# Antibody mutations against a MucB/RseB C-terminal domain

A leucine on one strand of the target, the MucB/RseB C-terminal domain-containing protein from the Pseudomonas syringae group, lay at the centre of the site, met by both chains of an antibody Fv. All structures and outcomes described here were computed, and none was measured.

Target: MAWHSDWLPPGFEVSSSSVRKDPATQSSVTRLMYGDGLAQFSVFVEVVKGASSSDIRTQLGPTVAVSRRLTTPQGDMMVTVVGEGPMGTAERIALSMRNDETPVKK

Starting Fv: VH: EVKLVESGGGLVKPGGSLKLSCAASGFNLRLSAMSWVRQTPEKRLEWVVSIFPGGVTHYLDSVKGRFTVSRDNARNILYLQMTSLRSEDTAMYFCARSKVETLRSKDPFDVWGAGTSVTVSS VL: DVLMTQTPLSLPVSLGDQASISCRSSQTLLNDDGDNRLDWFLQKPGQSPKLLIYKASNRASGVPDRFSGSGSGTDFTLKISRVEAEDLGVYYCFQTKGYPLTFGGGTKLEIK

Numbering is sequential along each chain; antibody residues are marked VH or VL, and all others are the target's. Initially, target Leu60 was surrounded by VH Phe52, VH Ser98, VH Phe109 and VL Leu101. CDR-H3 ran beside target Ile56 to Thr58, and CDR-L3 covered target Gly61 to Thr63. This Fv was the first running best.

## 1. VH Ala33→Tyr + VH Phe52→Leu + VH Gly54→Val + VL Arg37→Gln

VH Phe52 rested on target Leu60, Thr63 and Val82, while VH Ala33 grazed Thr58, VH Gly54 Phe44, and VL Arg37 Gln59 and Gly61. The variant's predicted affinity was lower. VH Tyr33 and VL Gln37 added hydrogen bonds and VH Val54 added packing, but VH Leu52 retained only Thr63, and contacts from VH Leu31 and VH Pro53 disappeared. These losses may have outweighed the gains.

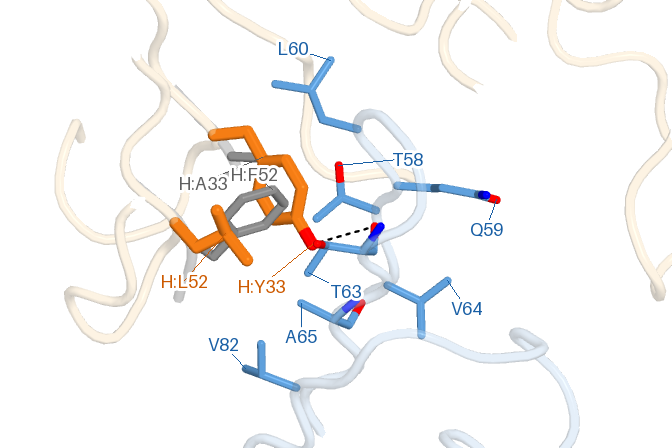
VH Ala33→Tyr + VH Phe52→Leu, with old side chains gray, new ones orange, and target residues including Thr58, Leu60 and Thr63 blue. Each close-up shows one of several predicted models, with close polar atoms joined by dashes; only those that persist from model to model count as bonds in the text.

## 2. VH Lys106→His

The lysine had no lasting contact with the target. Replacing it left predicted affinity about the same. Histidine found no partner either, which probably explains the indifference.

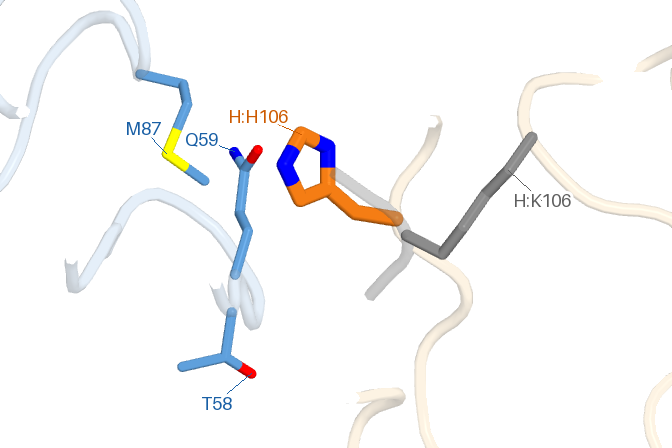
VH Lys106→His with target Thr58, Gln59 and Met87.

## 3. VH Ser50→Lys

This CDR-H2 serine lay just within reach of target Leu60. The mutation was expected to reduce affinity sharply. No reliable binding arrangement emerged; plausibly, a long, charged side chain could not be buried beside the leucine.

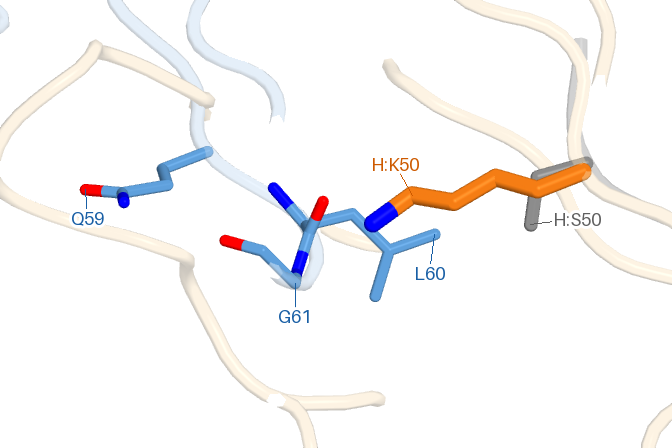
VH Ser50→Lys, overlaid on the earlier pose, with target Gln59, Leu60 and Gly61.

## 4. VH Ser50→Arg + VH Thr102→Tyr

The serine brushed target Leu60, and the threonine Arg57. The modelled interaction became much weaker, and the Fv could not be placed with confidence. The resemblance to lysine at VH 50 points to the arginine, although the tyrosine may have contributed.

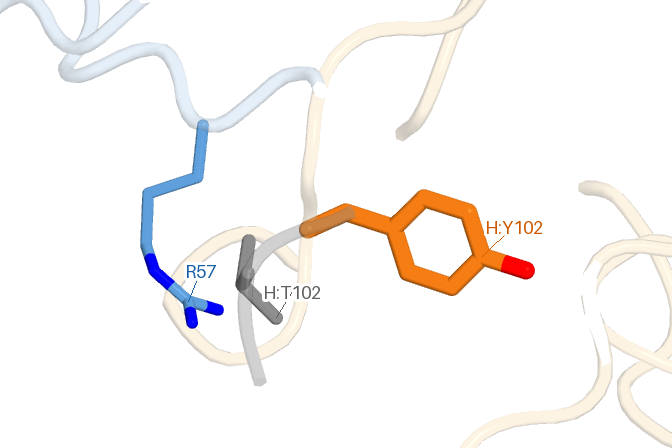
VH Thr102→Tyr with target Arg57.

## 5. VH Ser50→Tyr + VH Ser105→Thr

Both serines made marginal contacts, the first with target Leu60 and the second with Thr58 and Gln59. Predicted affinity fell. VH Tyr50 lay against Leu60 and hydrogen-bonded to Thr63, while VH Thr105 held no stable contact. Despite some added packing elsewhere, VH Pro53 lost Ala65 and VL Thr96 lost Gly61, suggesting that the ring displaced other parts of the interface.

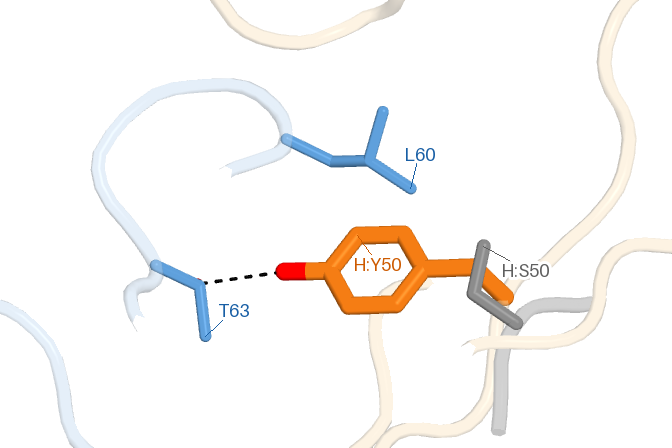
VH Ser50→Tyr with target Leu60 and Thr63.

## 6. VH Ser98→Trp

VH Ser98 sat against target Leu60. With tryptophan, the modelled interaction was about as strong as before. The ring kept the Leu60 contact. Elsewhere, new contacts with target Met78, Thr80 and the Leu60 backbone perhaps balanced losses at Ile56 and Phe44.

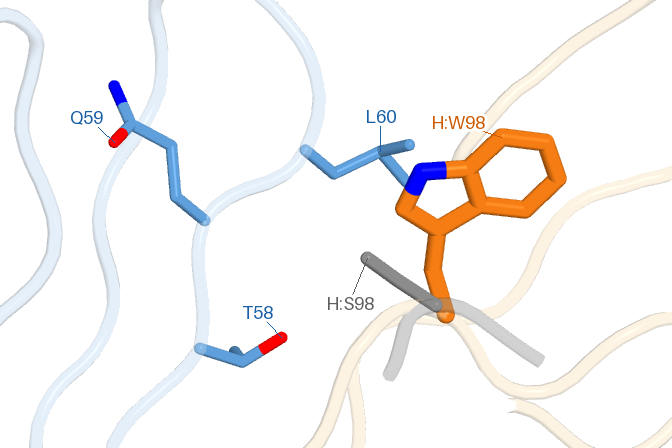
VH Ser98→Trp with target Thr58, Gln59 and Leu60.

## 7. VH Pro53→Leu + VH Glu101→Asp

The proline contacted target Ala65, and the glutamate formed a backbone-to-backbone hydrogen bond with Arg57. Predicted affinity was far lower, with no dependable complex to inspect. Losing proline may have loosened CDR-H2, or the shorter acid may have disturbed the backbone pairing; the effects were not separated.

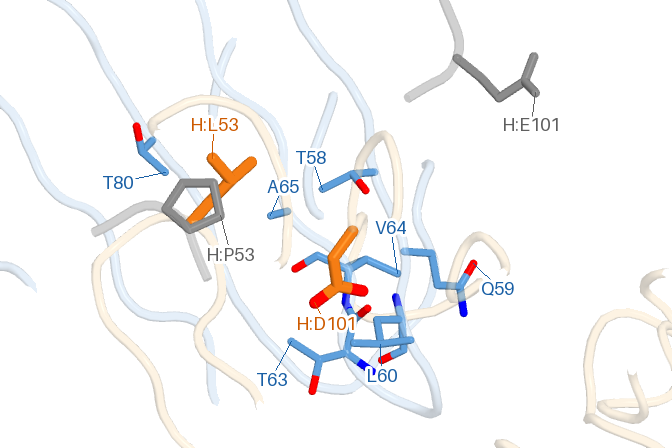
VH Pro53→Leu + VH Glu101→Asp, overlaid on the earlier pose, with target residues including Thr58, Ala65 and Thr80.

## 8. VH Leu31→Phe + VH Thr102→Asn

In the starting Fv, still the running best, the leucine leaned on target Ile56 and the threonine skimmed Arg57. The pair was expected to enhance affinity, and this variant became the running best. VH Phe31 reached Ile56, Ser67 and Met78, whereas VH Asn102 only brushed Ser54, Asp55 and Arg57; VL Thr96 lost its Gly61 contact. Broader coverage by the aromatic ring is a plausible explanation, but neither mutation was tested alone.

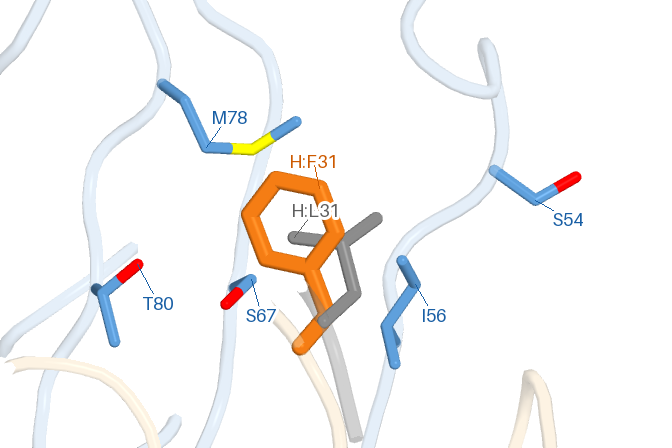
VH Leu31→Phe with target residues including Ile56, Ser67 and Met78.

## 9. VH Val56→Leu + VH His58→Tyr + VL Gly98→Ala + VL Tyr99→Phe

VH Val56 contacted target Val82, and VH His58 hydrogen-bonded to Thr63. VL Gly98 grazed Pro62, while VL Tyr99 lay on it and hydrogen-bonded to Thr63 and the Leu60 backbone. The modelled interaction grew stronger, and all four mutations were carried forward.

The Fv shifted on the target. VH Tyr58 hydrogen-bonded to Thr63 and Glu84, and VL Phe99 covered Leu60, Gly61 and Pro62; VH Leu56 and VL Ala98 made only slight contact. VH Arg30 gained a salt bridge to Asp22, VH Pro53 reached Thr80, and VH Phe31 exchanged packing on Ile56 and Ser67 for Glu46. The benefit may reflect this repositioning as much as any one side chain.

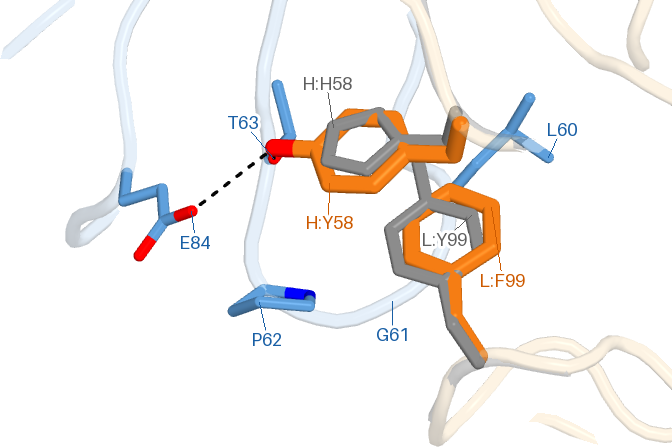
VL Tyr99→Phe + VH His58→Tyr, with the old Fv overlaid on the new pose, beside target Leu60 to Thr63 and Glu84.

## 10. VH Leu103→Met + VH Arg104→Glu

The leucine now paired its backbone with target Asp55 and also touched Arg57 and Glu91; the arginine formed a salt bridge with Asp55. Predicted affinity hardly moved, and the variant was not kept. VH Met103 contacted Asp55 and Val66 without the backbone bond, and VH Glu104 placed a negative charge near Asp55. These apparently unfavorable changes do not explain the neutral result.

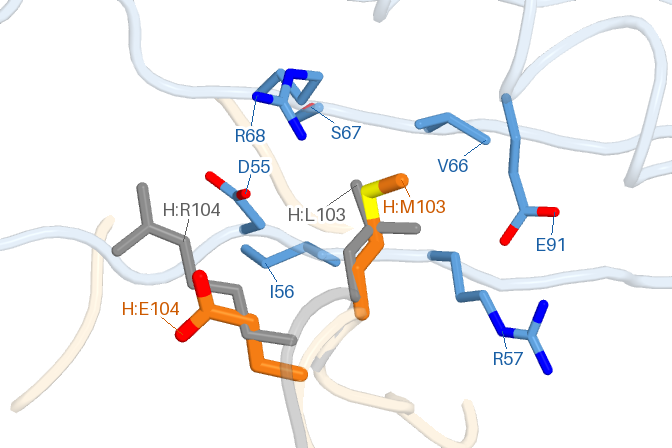
VH Leu103→Met + VH Arg104→Glu with target residues including Asp55, Arg57 and Val66.

## 11. VH Ser32→Thr + VH Ser50→Arg + VH Gly54→Leu + VL Arg37→Asp

The three VH residues lightly touched target Ile56, Leu60 and Phe44, respectively, and VL Arg37 lay against Gln59. Together, the mutations were expected to reduce affinity greatly. No trustworthy pose was obtained. A long, positive side chain at VH 50 was again a likely cause, leaving the other mutations hard to judge.

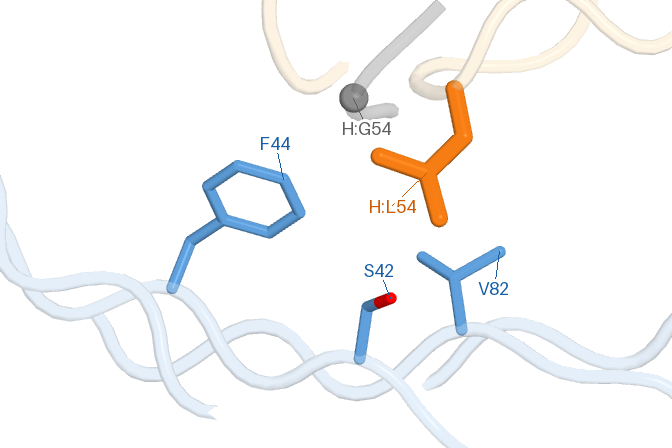
VH Gly54→Leu with target Ser42, Phe44 and Val82.

## 12. VH Ser35→Phe

The serine made glancing contact with target Leu60. No appreciable change in affinity was predicted, so the running best stood. Phenylalanine settled against Leu60 and VH Ser98 gained a hydrogen bond to Thr58; why these brought no benefit is unclear.

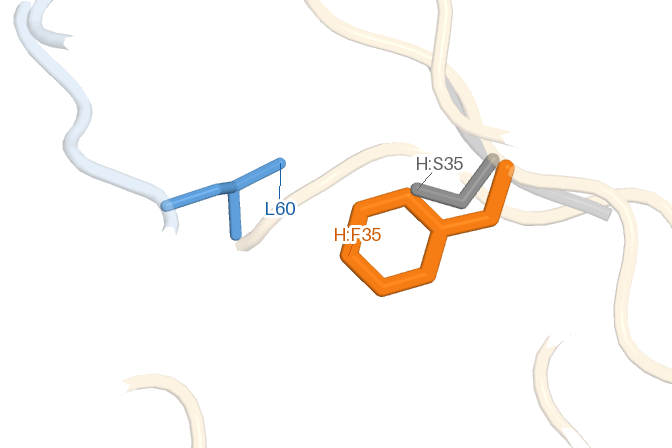
VH Ser35→Phe with target Leu60.

## 13. VH Ser98→Leu

This serine still rested on target Leu60. Predicted affinity was higher with leucine, which joined the running best. VH Leu98 itself only grazed Thr58 and Leu60, but VH Ala33 now met Thr58, VH Lys99 met Leu60, and VH Lys106 met Arg57. The effect was probably indirect, with leucine seating the surrounding loops in a way that tryptophan, in the starting Fv, had not.

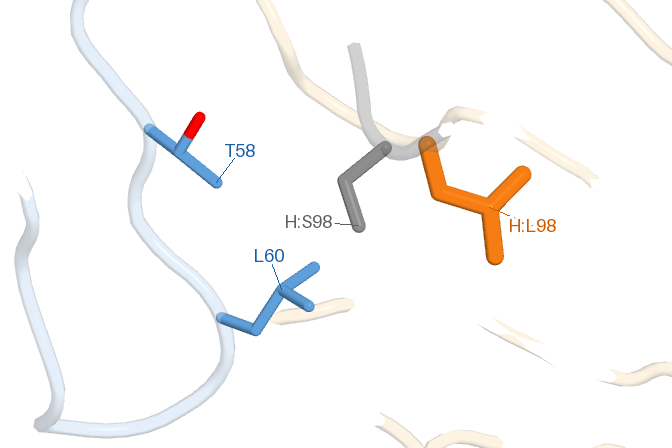
VH Ser98→Leu with target Thr58 and Leu60.

## 14. VH Gly54→Ser + VL Asn31→Leu

The glycine skirted target Phe44, and the asparagine Gln59. The modelled interaction stayed at about the same strength, and neither mutation was retained. VH Ser54 fitted against Phe44 and Val82, while VL Leu31 remained peripheral. VH Arg30 lost its Asp22 salt bridge and its packing against Glu46, possibly cancelling the gain.

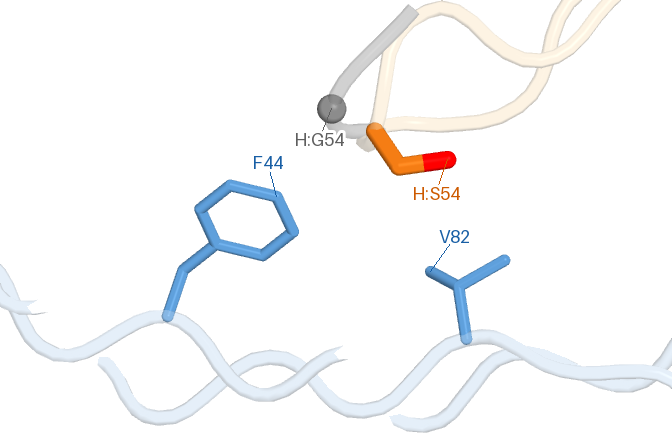
VH Gly54→Ser with target Phe44 and Val82.

## 15. VH Phe31→Tyr + VL Thr96→Ser

VH Phe31 touched target Glu46 and Met78, and VL Thr96 touched Leu60; their backbones hydrogen-bonded to Ser67 and Gly61, respectively. Predicted affinity was essentially unchanged, and the running best remained. Tyrosine reproduced the phenylalanine contacts, and serine kept the backbone bond while losing Leu60, suggesting that the threonine methyl mattered little.

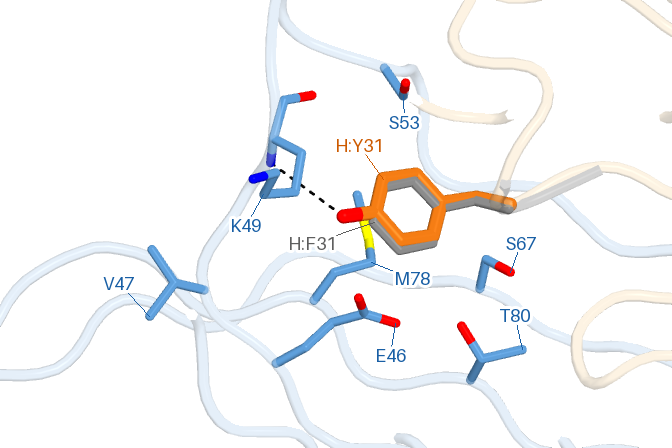
VH Phe31→Tyr with target residues including Glu46, Ser67 and Met78.

## 16. VH Phe109→Gln

In the running best, this ring lay on target Ser54 and Ile56. The mutation was expected to leave affinity much the same and was not adopted. Glutamine made no persistent contact, and VH Ala33 lost Thr58. The contacts do not show why these losses were tolerated.

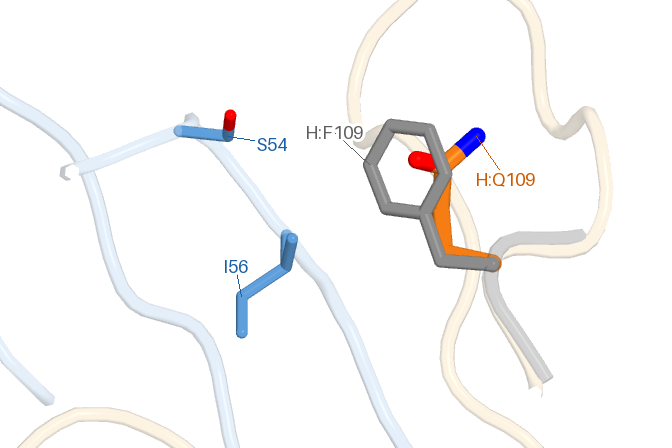
VH Phe109→Gln with target Ser54 and Ile56.

## The resulting design and the target's preferences

Variant 13 was the overall best, with far higher predicted affinity than the starting Fv. It carried VH Leu31→Phe + VH Val56→Leu + VH His58→Tyr + VH Ser98→Leu + VH Thr102→Asn + VL Gly98→Ala + VL Tyr99→Phe.

Final Fv: VH: EVKLVESGGGLVKPGGSLKLSCAASGFNLRFSAMSWVRQTPEKRLEWVVSIFPGGLTYYLDSVKGRFTVSRDNARNILYLQMTSLRSEDTAMYFCARLKVENLRSKDPFDVWGAGTSVTVSS VL: DVLMTQTPLSLPVSLGDQASISCRSSQTLLNDDGDNRLDWFLQKPGQSPKLLIYKASNRASGVPDRFSGSGSGTDFTLKISRVEAEDLGVYYCFQTKAFPLTFGGGTKLEIK

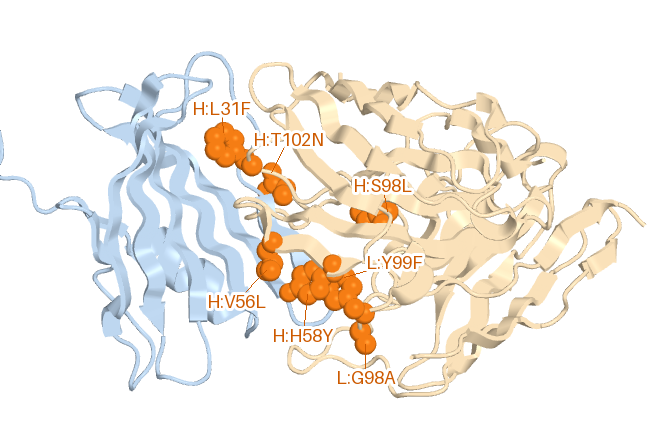
The final complex, with the target pale blue, the Fv pale orange, and side chains that differ from the start as orange spheres.

The predictions favor a largely nonpolar enclosure for target Leu60, built from VH Phe52, VL Phe99 and VL Leu101, with VH Lys99 and VL Thr96 alongside. They also favor leucine at nearby VH 98, the only gain traced to a single mutation. CDR-H3 pairs its backbone with target Arg57 and Asp55 through VH 101 and VH 103, although the latter bond appears dispensable.

Around this core, the favored design has an aromatic ring at VH 31, either phenylalanine or tyrosine, against target Met78 and Glu46. Tyrosine at VH 58 bridges Thr63 and Glu84, and arginine at VH 30 meets the acidic Asp22 and Glu46. Their individual contributions remain uncertain.

The predictions argue for keeping VH 50 small, avoiding lysine in particular and probably arginine and tyrosine. They also suggest caution in replacing VH Phe52, VH Pro53 or VH Glu101, each altered only in combinations with lower predicted affinity. Simply adding aromatic bulk against Leu60, at VH 35 or VH 98, brought no predicted advantage.